The target is an M15 family peptidase from Hyphomicrobiales, possibly a single domain of the full protein.

Target sequence: MTDYANGGLRQYLAAITDRKFCEGVKYSDQQLRADRAGAHPDVIEFGRLLVKRMRRLNVPMYEHCMWRTMADQQAAYVLGNSKAKPGQSPHNFGCAVDVIHGVRGWQLSAAQWSIVGHVGKELAAQRGFKMIWGGDWKFYDPAHWELTEWRAKKIERIG

The starting design is an 80-residue minibinder: SDEERRLFALLDSPDIDVFDAAAAGLSAIDPSGKEDSPIINRLFEAAVRAGNPEAAREKSNIMWKYLPNKVLRLIADDDD

The site is mostly helical. Target residues L9, Y12, A111, I115 and H118 form a largely nonpolar surface, while K52, R53, R56 and R127 make a basic patch. The binder starts with helices 3 and 4 against the first and its acidic tail against the second. All structures and effects on binding here are computed, not measured. Each mutant is compared with the parent, meaning the best design so far.

## Mutant 1: three helices

Incorporating F8H+N41R+F44M+R57L is predicted to reduce affinity. In the parent, N41 hydrogen-bonds to the backbone of target L9, F44 lies against target G8, L9, Y12, A111 and I115, and R57 meets target Y140. The mutant cannot be placed reliably, and no single substitution can be blamed.

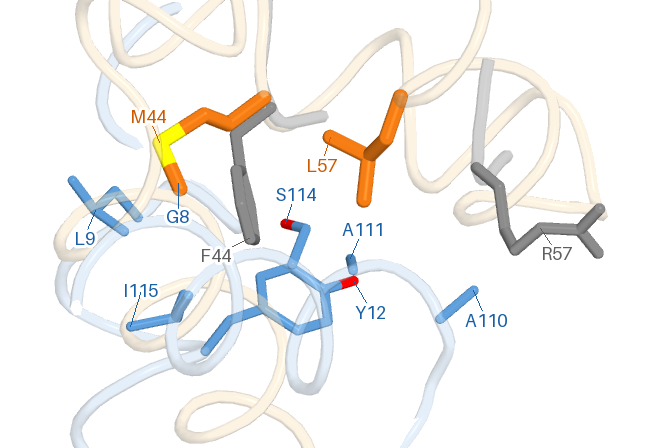
F44M and R57L overlaid on the parent's pose near target L9, Y12 and I115, with old side chains gray, new ones orange and target residues blue. These views use one predicted model apiece and draw its polar contacts as dashes; some don't hold up in repeat predictions, and the text doesn't count them.

## Mutant 2: positions 40, 56 and 70

In the I40A+A56P+K70Q mutant, modelled binding is weaker than in the parent, and the pose is uncertain. Alanine shortens a side chain that rested on target L9, and proline may disturb helix 4. Either could contribute.

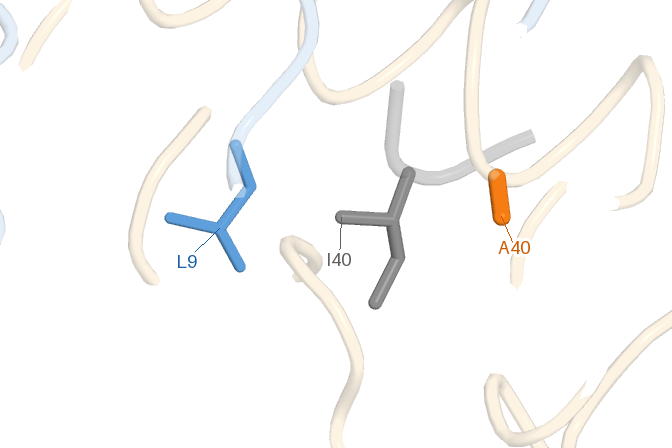
I40A overlaid on the parent's pose beside target L9.

## Mutant 3: position 57

Consider R57L alone, which worsens predicted binding. This helix 4 arginine lies against target Y140, and with leucine no dependable pose emerges. Arginine's reach and flat, charged tip probably suit the aromatic ring better.

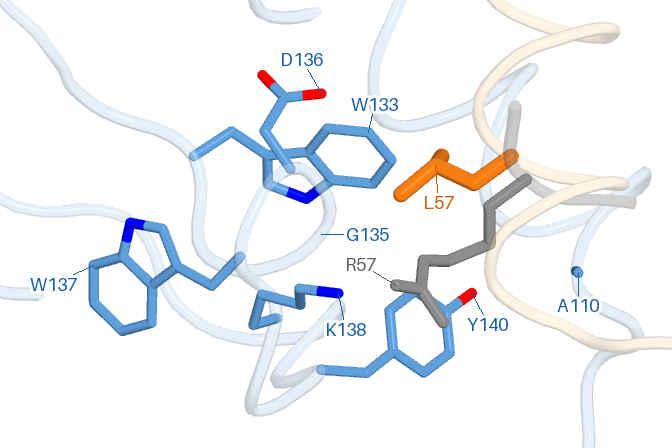
R57L among target A110, W133, D136 and Y140.

## Mutant 4: two alanines

Incorporating A56Q+A76P is expected to boost affinity, and this mutant becomes the parent. Q56 only grazes target A110, as alanine did, but P76 now rests against target R56, and binder D80 gains a backbone hydrogen bond to target K52. Proline may steady the tail, although its effect is not isolated and some contacts with target L9 and L57 are lost.

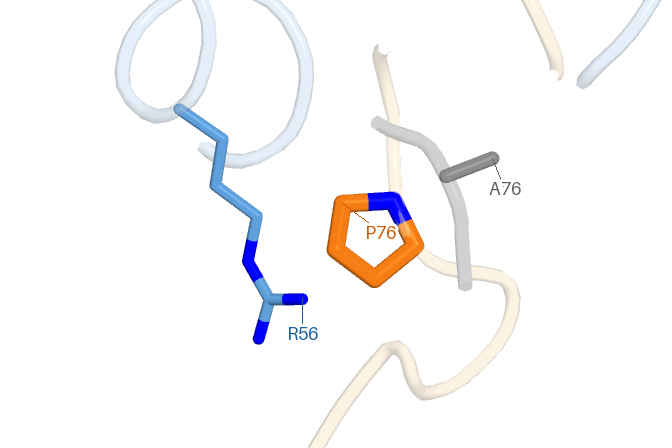
A76P beside target R56, with the old binder overlaid on the new pose.

## Mutant 5: two tyrosines

With F44Y+V48Y, computed binding is weaker than in the parent. These helix 3 positions covered target G8, L9, Y12 and A111. Two larger, more polar side chains may crowd that surface, though there is no trustworthy pose to confirm it.

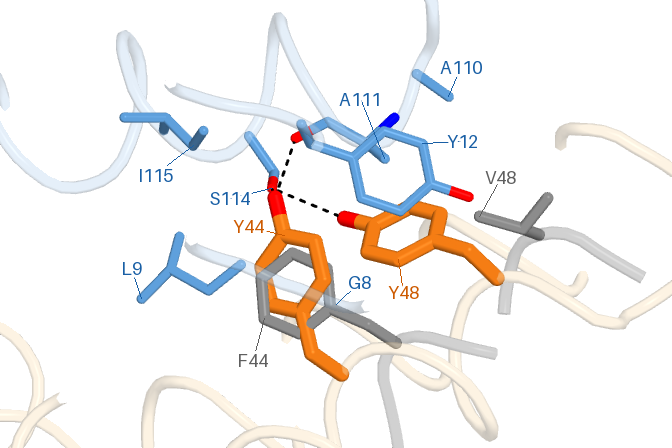
F44Y and V48Y facing target L9, Y12, A111 and I115.

## Mutant 6: positions 41, 74 and 75

Consider N41V+L74G+I75S, which lowers predicted affinity. V41 touches target Y4 but cannot make asparagine's hydrogen bond to the backbone of target A5. S75 gives up isoleucine's packing against target R53, L57 and V119. A new backbone hydrogen bond from G74 to target Q126 apparently does not compensate.

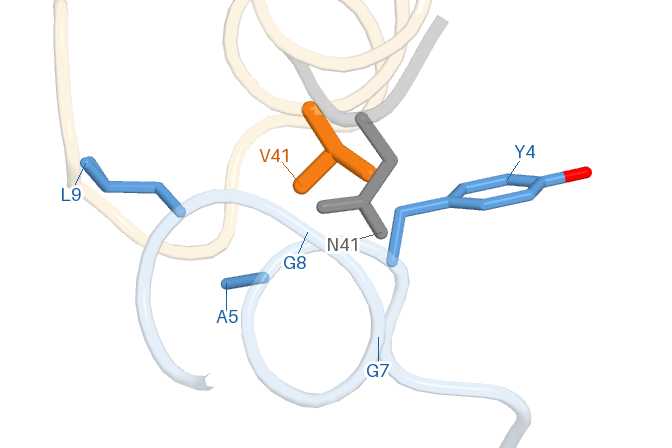
N41V near target Y4, A5 and G8.

## Mutant 7: positions 44 and 61

Incorporating F44L+N61I is predicted to reduce affinity sharply, leaving no reliable pose. Leucine removes the ring over target G8 and L9, while isoleucine cannot reproduce the hydrogen bonds from binder N61 to target G135 and D136. Both losses are plausible causes.

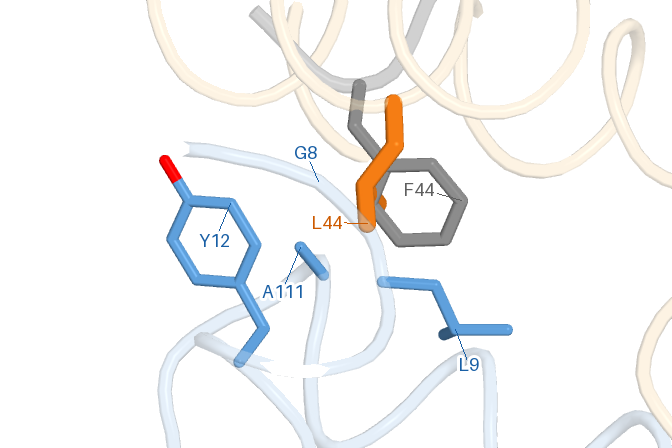
F44L against target G8, L9, Y12 and A111.

## Mutant 8: position 64

In the W64N mutant, modelled binding is far weaker than in the parent. The helix 4 tryptophan spans target L9, S114, I115 and H118, and hydrogen-bonds to both the backbone and side chain of S114. Asparagine is presumably too small to fill that space, and the binder no longer settles convincingly.

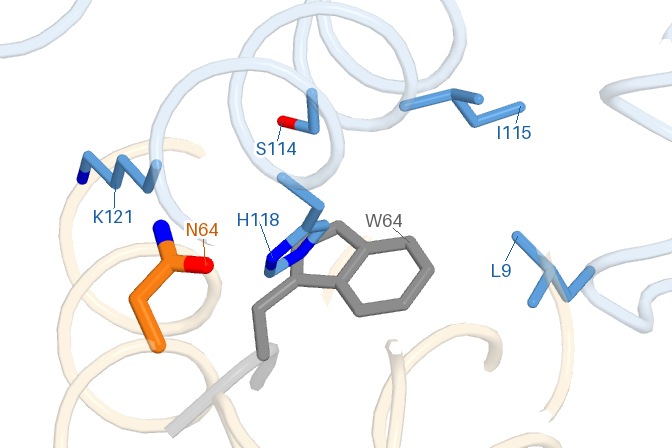
W64N among target L9, S114, I115 and H118.

## Mutant 9: positions 71 and 79

Consider V71E+D79H, which worsens computed binding. Glutamate in helix 5 loses valine's contacts with target L9 and H118. In the tail, histidine forfeits salt bridges to target R53 and R127 and only brushes R56. Charge is thus added at a nonpolar surface and removed at a basic one, and both probably cost something.

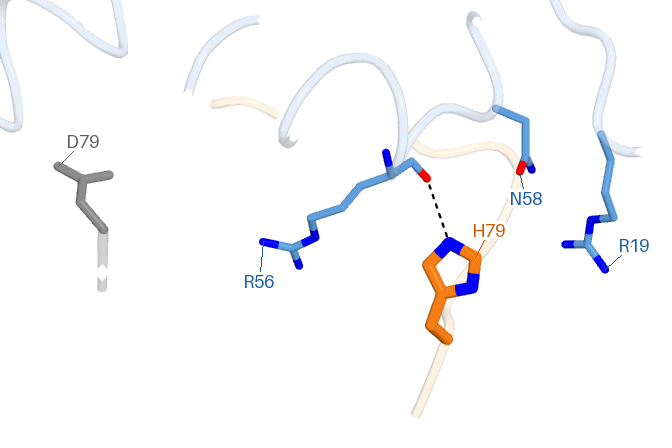
D79H near target R19, R56 and N58, with the old binder overlaid on the new pose.

## Mutant 10: positions 36, 48, 54 and 61

Incorporating D36E+V48I+E54R+N61S is expected to reduce affinity. E36 keeps the salt bridge to target R10, I48 adds contact with target A111, and position 54 stays off the interface. The visible loss is at S61, which no longer reaches target W133, G135 or D136, making it a suspect but not a proven cause.

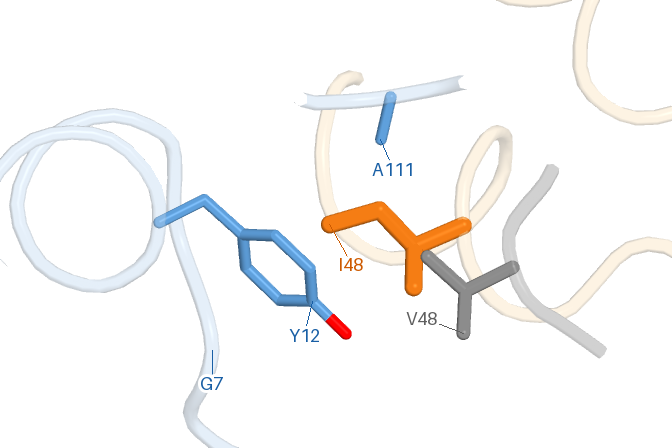
V48I beside target G7, Y12 and A111.

## Mutant 11: position 44

With F44Y alone, predicted binding is weaker than in the parent. Tyrosine keeps the ring's contacts, adds target Y12 and hydrogen-bonds to the backbone of target A111, while binder N61 loses its bond to target G135. Burying the hydroxyl may cost more than the new bond returns.

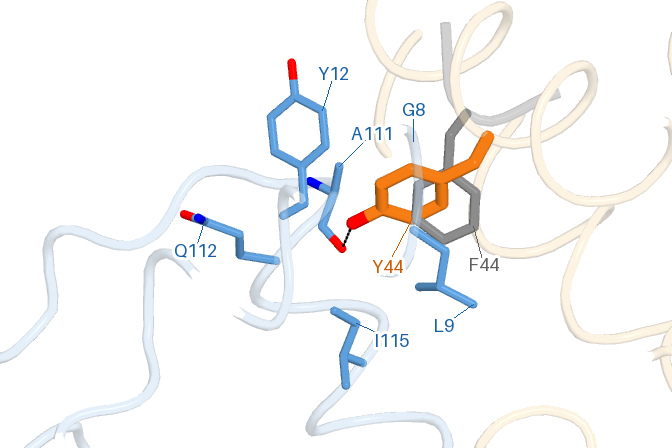
F44Y among target G8, L9, Y12 and A111.

## Mutant 12: positions 44, 45, 57 and 75

Consider F44L+E45R+R57L+I75L, which greatly worsens modelled binding and leaves the pose unresolved. It repeats R57L, already unfavorable alone, and again removes the ring at position 44. It also reshapes the side chain lying on target R53, L57 and V119, so several losses may add up.

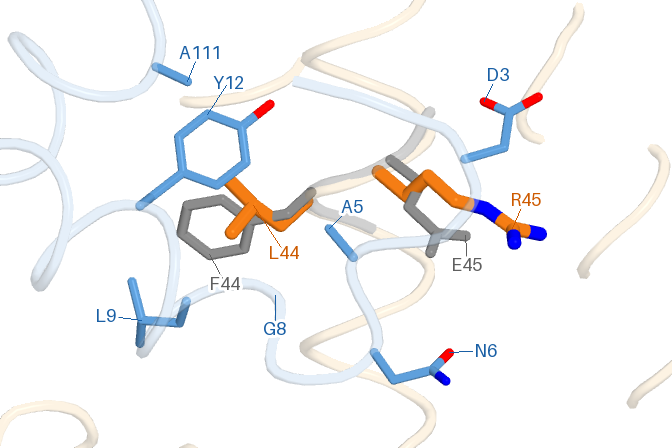
F44L and E45R near target N6, G8, L9 and Y12.

## Mutant 13: position 8

Incorporating F8Y is predicted to boost affinity greatly, and it is carried forward. Neither ring at this helix 1 position makes lasting contact with the target, and the only other change is that binder I75 loses its packing against target L57. The contacts do not explain the gain.

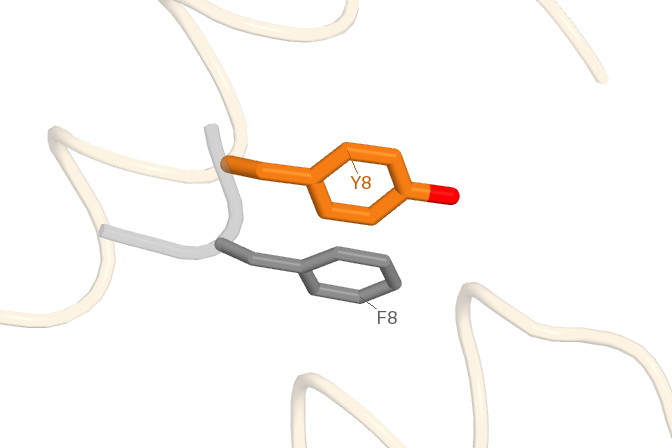
F8Y, with no target residue close enough to draw.

## Mutant 14: positions 60, 72, 79 and 80

In the S60F+L72A+D79Y+D80Q mutant, computed binding is far weaker than in the parent. The binder shifts, with F60 settling on target A110, A111 and S114, and Y79 on target K52, R53 and R56. However, the tail's salt bridges to target K52, R53 and R127 disappear, and binder N61 lets go of target W133 and G135. The added packing seems a poor trade.

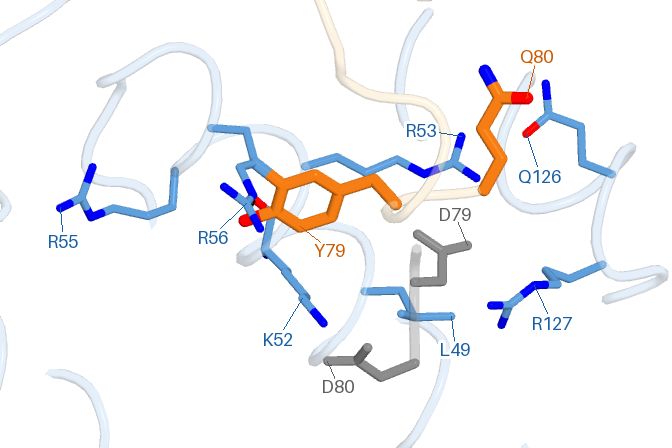
D79Y and D80Q near target K52, R53, R56 and R127.

## Mutant 15: position 35

Consider E35A, which lowers predicted affinity. This loop glutamate forms a salt bridge with target R10, whereas alanine makes no stable contact. Binder L74 also comes off target L57. The charge pair appears useful in this parent's pose.

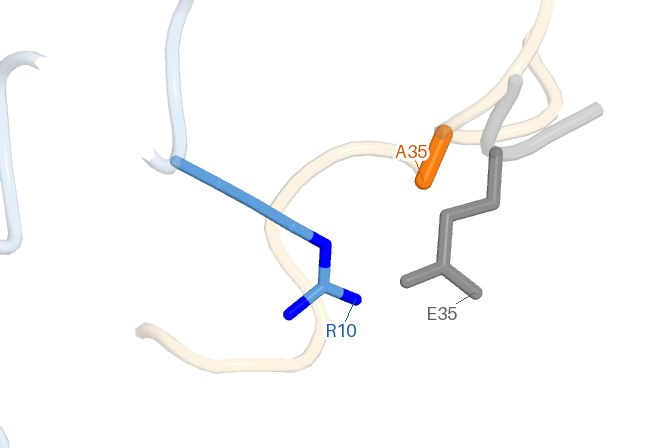
E35A beside target R10.

## Mutant 16: positions 52 and 70

Incorporating N52T+K70S is expected to raise affinity, and both substitutions join the parent. Neither position, one in a loop and one in helix 5, holds the target before or after. Any benefit is presumably indirect, since the contacts offer no explanation.

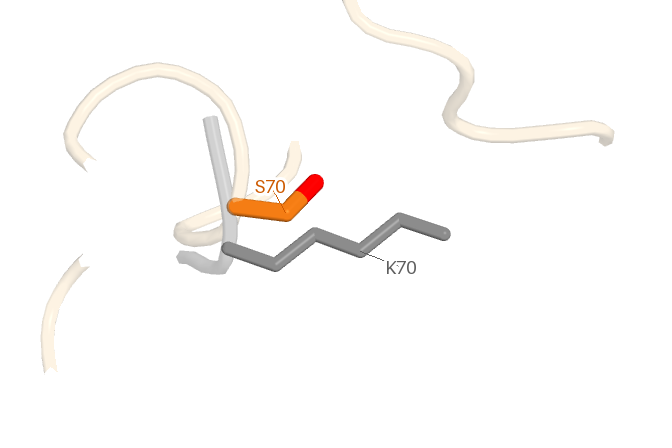
K70S, with no target residue near enough to show.

## Mutant 17: two loop positions

With K34D+L67F, modelled binding is weaker than in the parent. Neither new side chain engages the target, but the binder moves. It gains packing around target G8 and L9 while helix 4 loses contacts with target A110, W133 and G135, an exchange that may be unfavorable here.

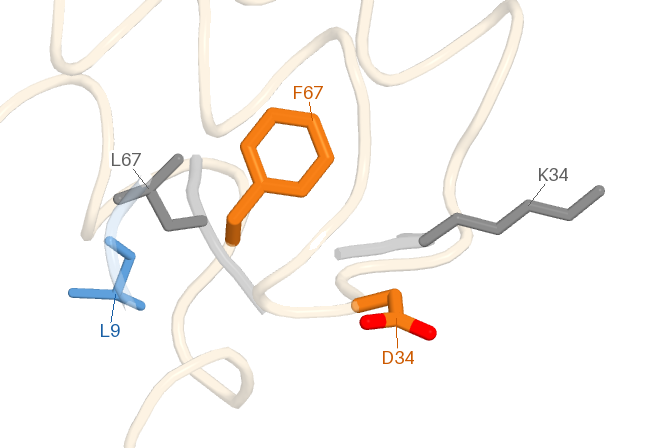
L67F and K34D, shown with target L9.

## Mutant 18: positions 40, 60 and 63

Consider I40V+S60L+M63F, which improves predicted binding and becomes the parent. L60 presses against target A110, A111 and S114, which serine only skimmed, while V40 and F63 both reach target L9. The pose shifts, restoring the hydrogen bond from binder N41 to the L9 backbone but breaking the salt bridge from E35 to target R10. Fuller nonpolar coverage probably helps, though the three substitutions cannot be separated.

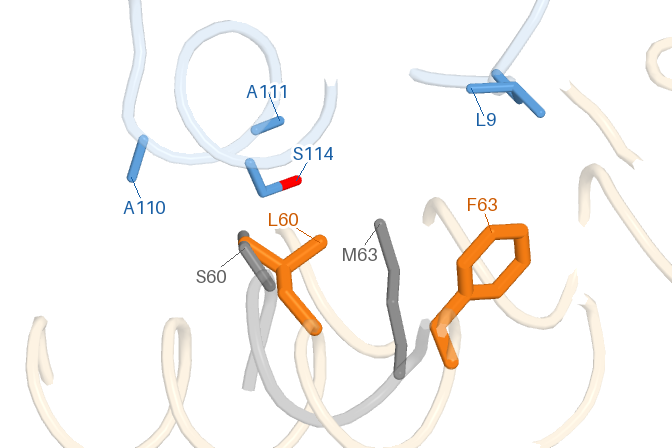
S60L and M63F against target L9, A110, A111 and S114.

## Mutant 19: positions 35, 48, 59 and 67

Incorporating E35A+V48A+K59R+L67F is predicted to boost affinity, and all four are kept. A48 still touches target Y12, R59 and F67 make no lasting contact, and binder F44 gains target I115. E35 has already lost its salt bridge in this parent, which may be why alanine is now tolerated. Which substitution drives the gain is unclear.

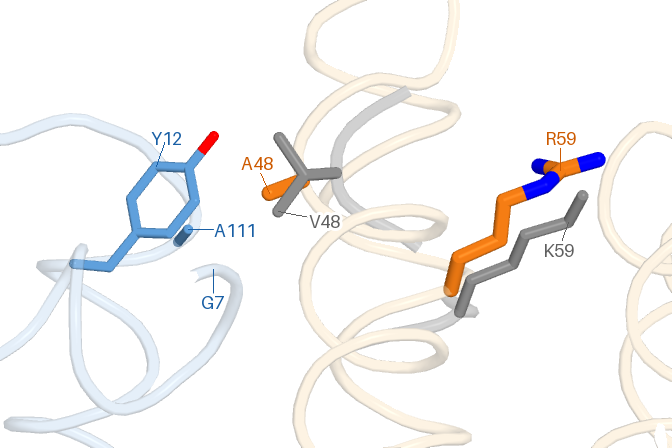
V48A and K59R, shown with target G7, Y12 and A111.

## The resulting design

The best design is mutant 19, with predicted binding far better than the starting design's. It carries F8Y+E35A+I40V+V48A+N52T+A56Q+K59R+S60L+M63F+L67F+K70S+A76P.

Final sequence: SDEERRLYALLDSPDIDVFDAAAAGLSAIDPSGKADSPIVNRLFEAAARAGTPEAQRERLNIFWKYFPNSVLRLIPDDDD

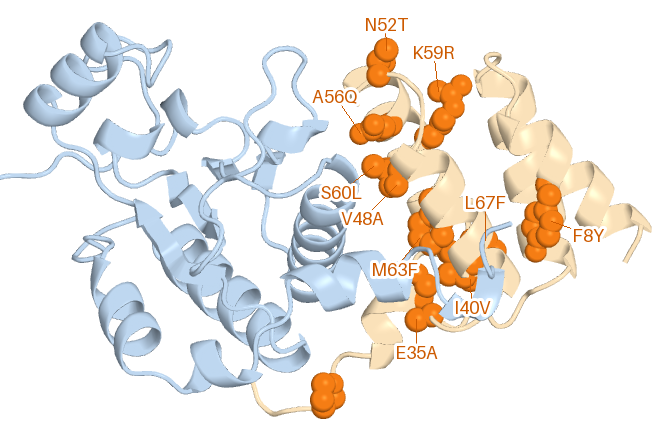
The final complex, with the target pale blue, the binder pale orange and side chains that differ from the start as orange spheres.

## What this target wants

The predictions favor a nonpolar core built on two binder rings: W64 against target L9, S114, I115 and H118, and F44 against target G8, L9, Y12, A111 and I115. Asparagine at 64 is very costly, and even a hydroxyl added at 44 is unfavorable. Around them, the best design uses aliphatic V40, A48 and L60, although each arrived with other substitutions.

At the edges, the predictions favor N41 for hydrogen bonds to the target backbone, R57 against target Y140, and a hydrophobic I75 on target L57 and V119. They also favor an acidic tail following P76. Its pairings vary, ending with D78 on target R56 and D80 on target R53 and R127. Y8 is worth keeping despite making no steady contact.

The changes to avoid are replacing either core ring, putting leucine at 57 and, on the evidence of combined substitutions, removing the tail's negative charge. Peripheral charges such as E35 seem to matter only in some poses, so they deserve retesting whenever the binder shifts.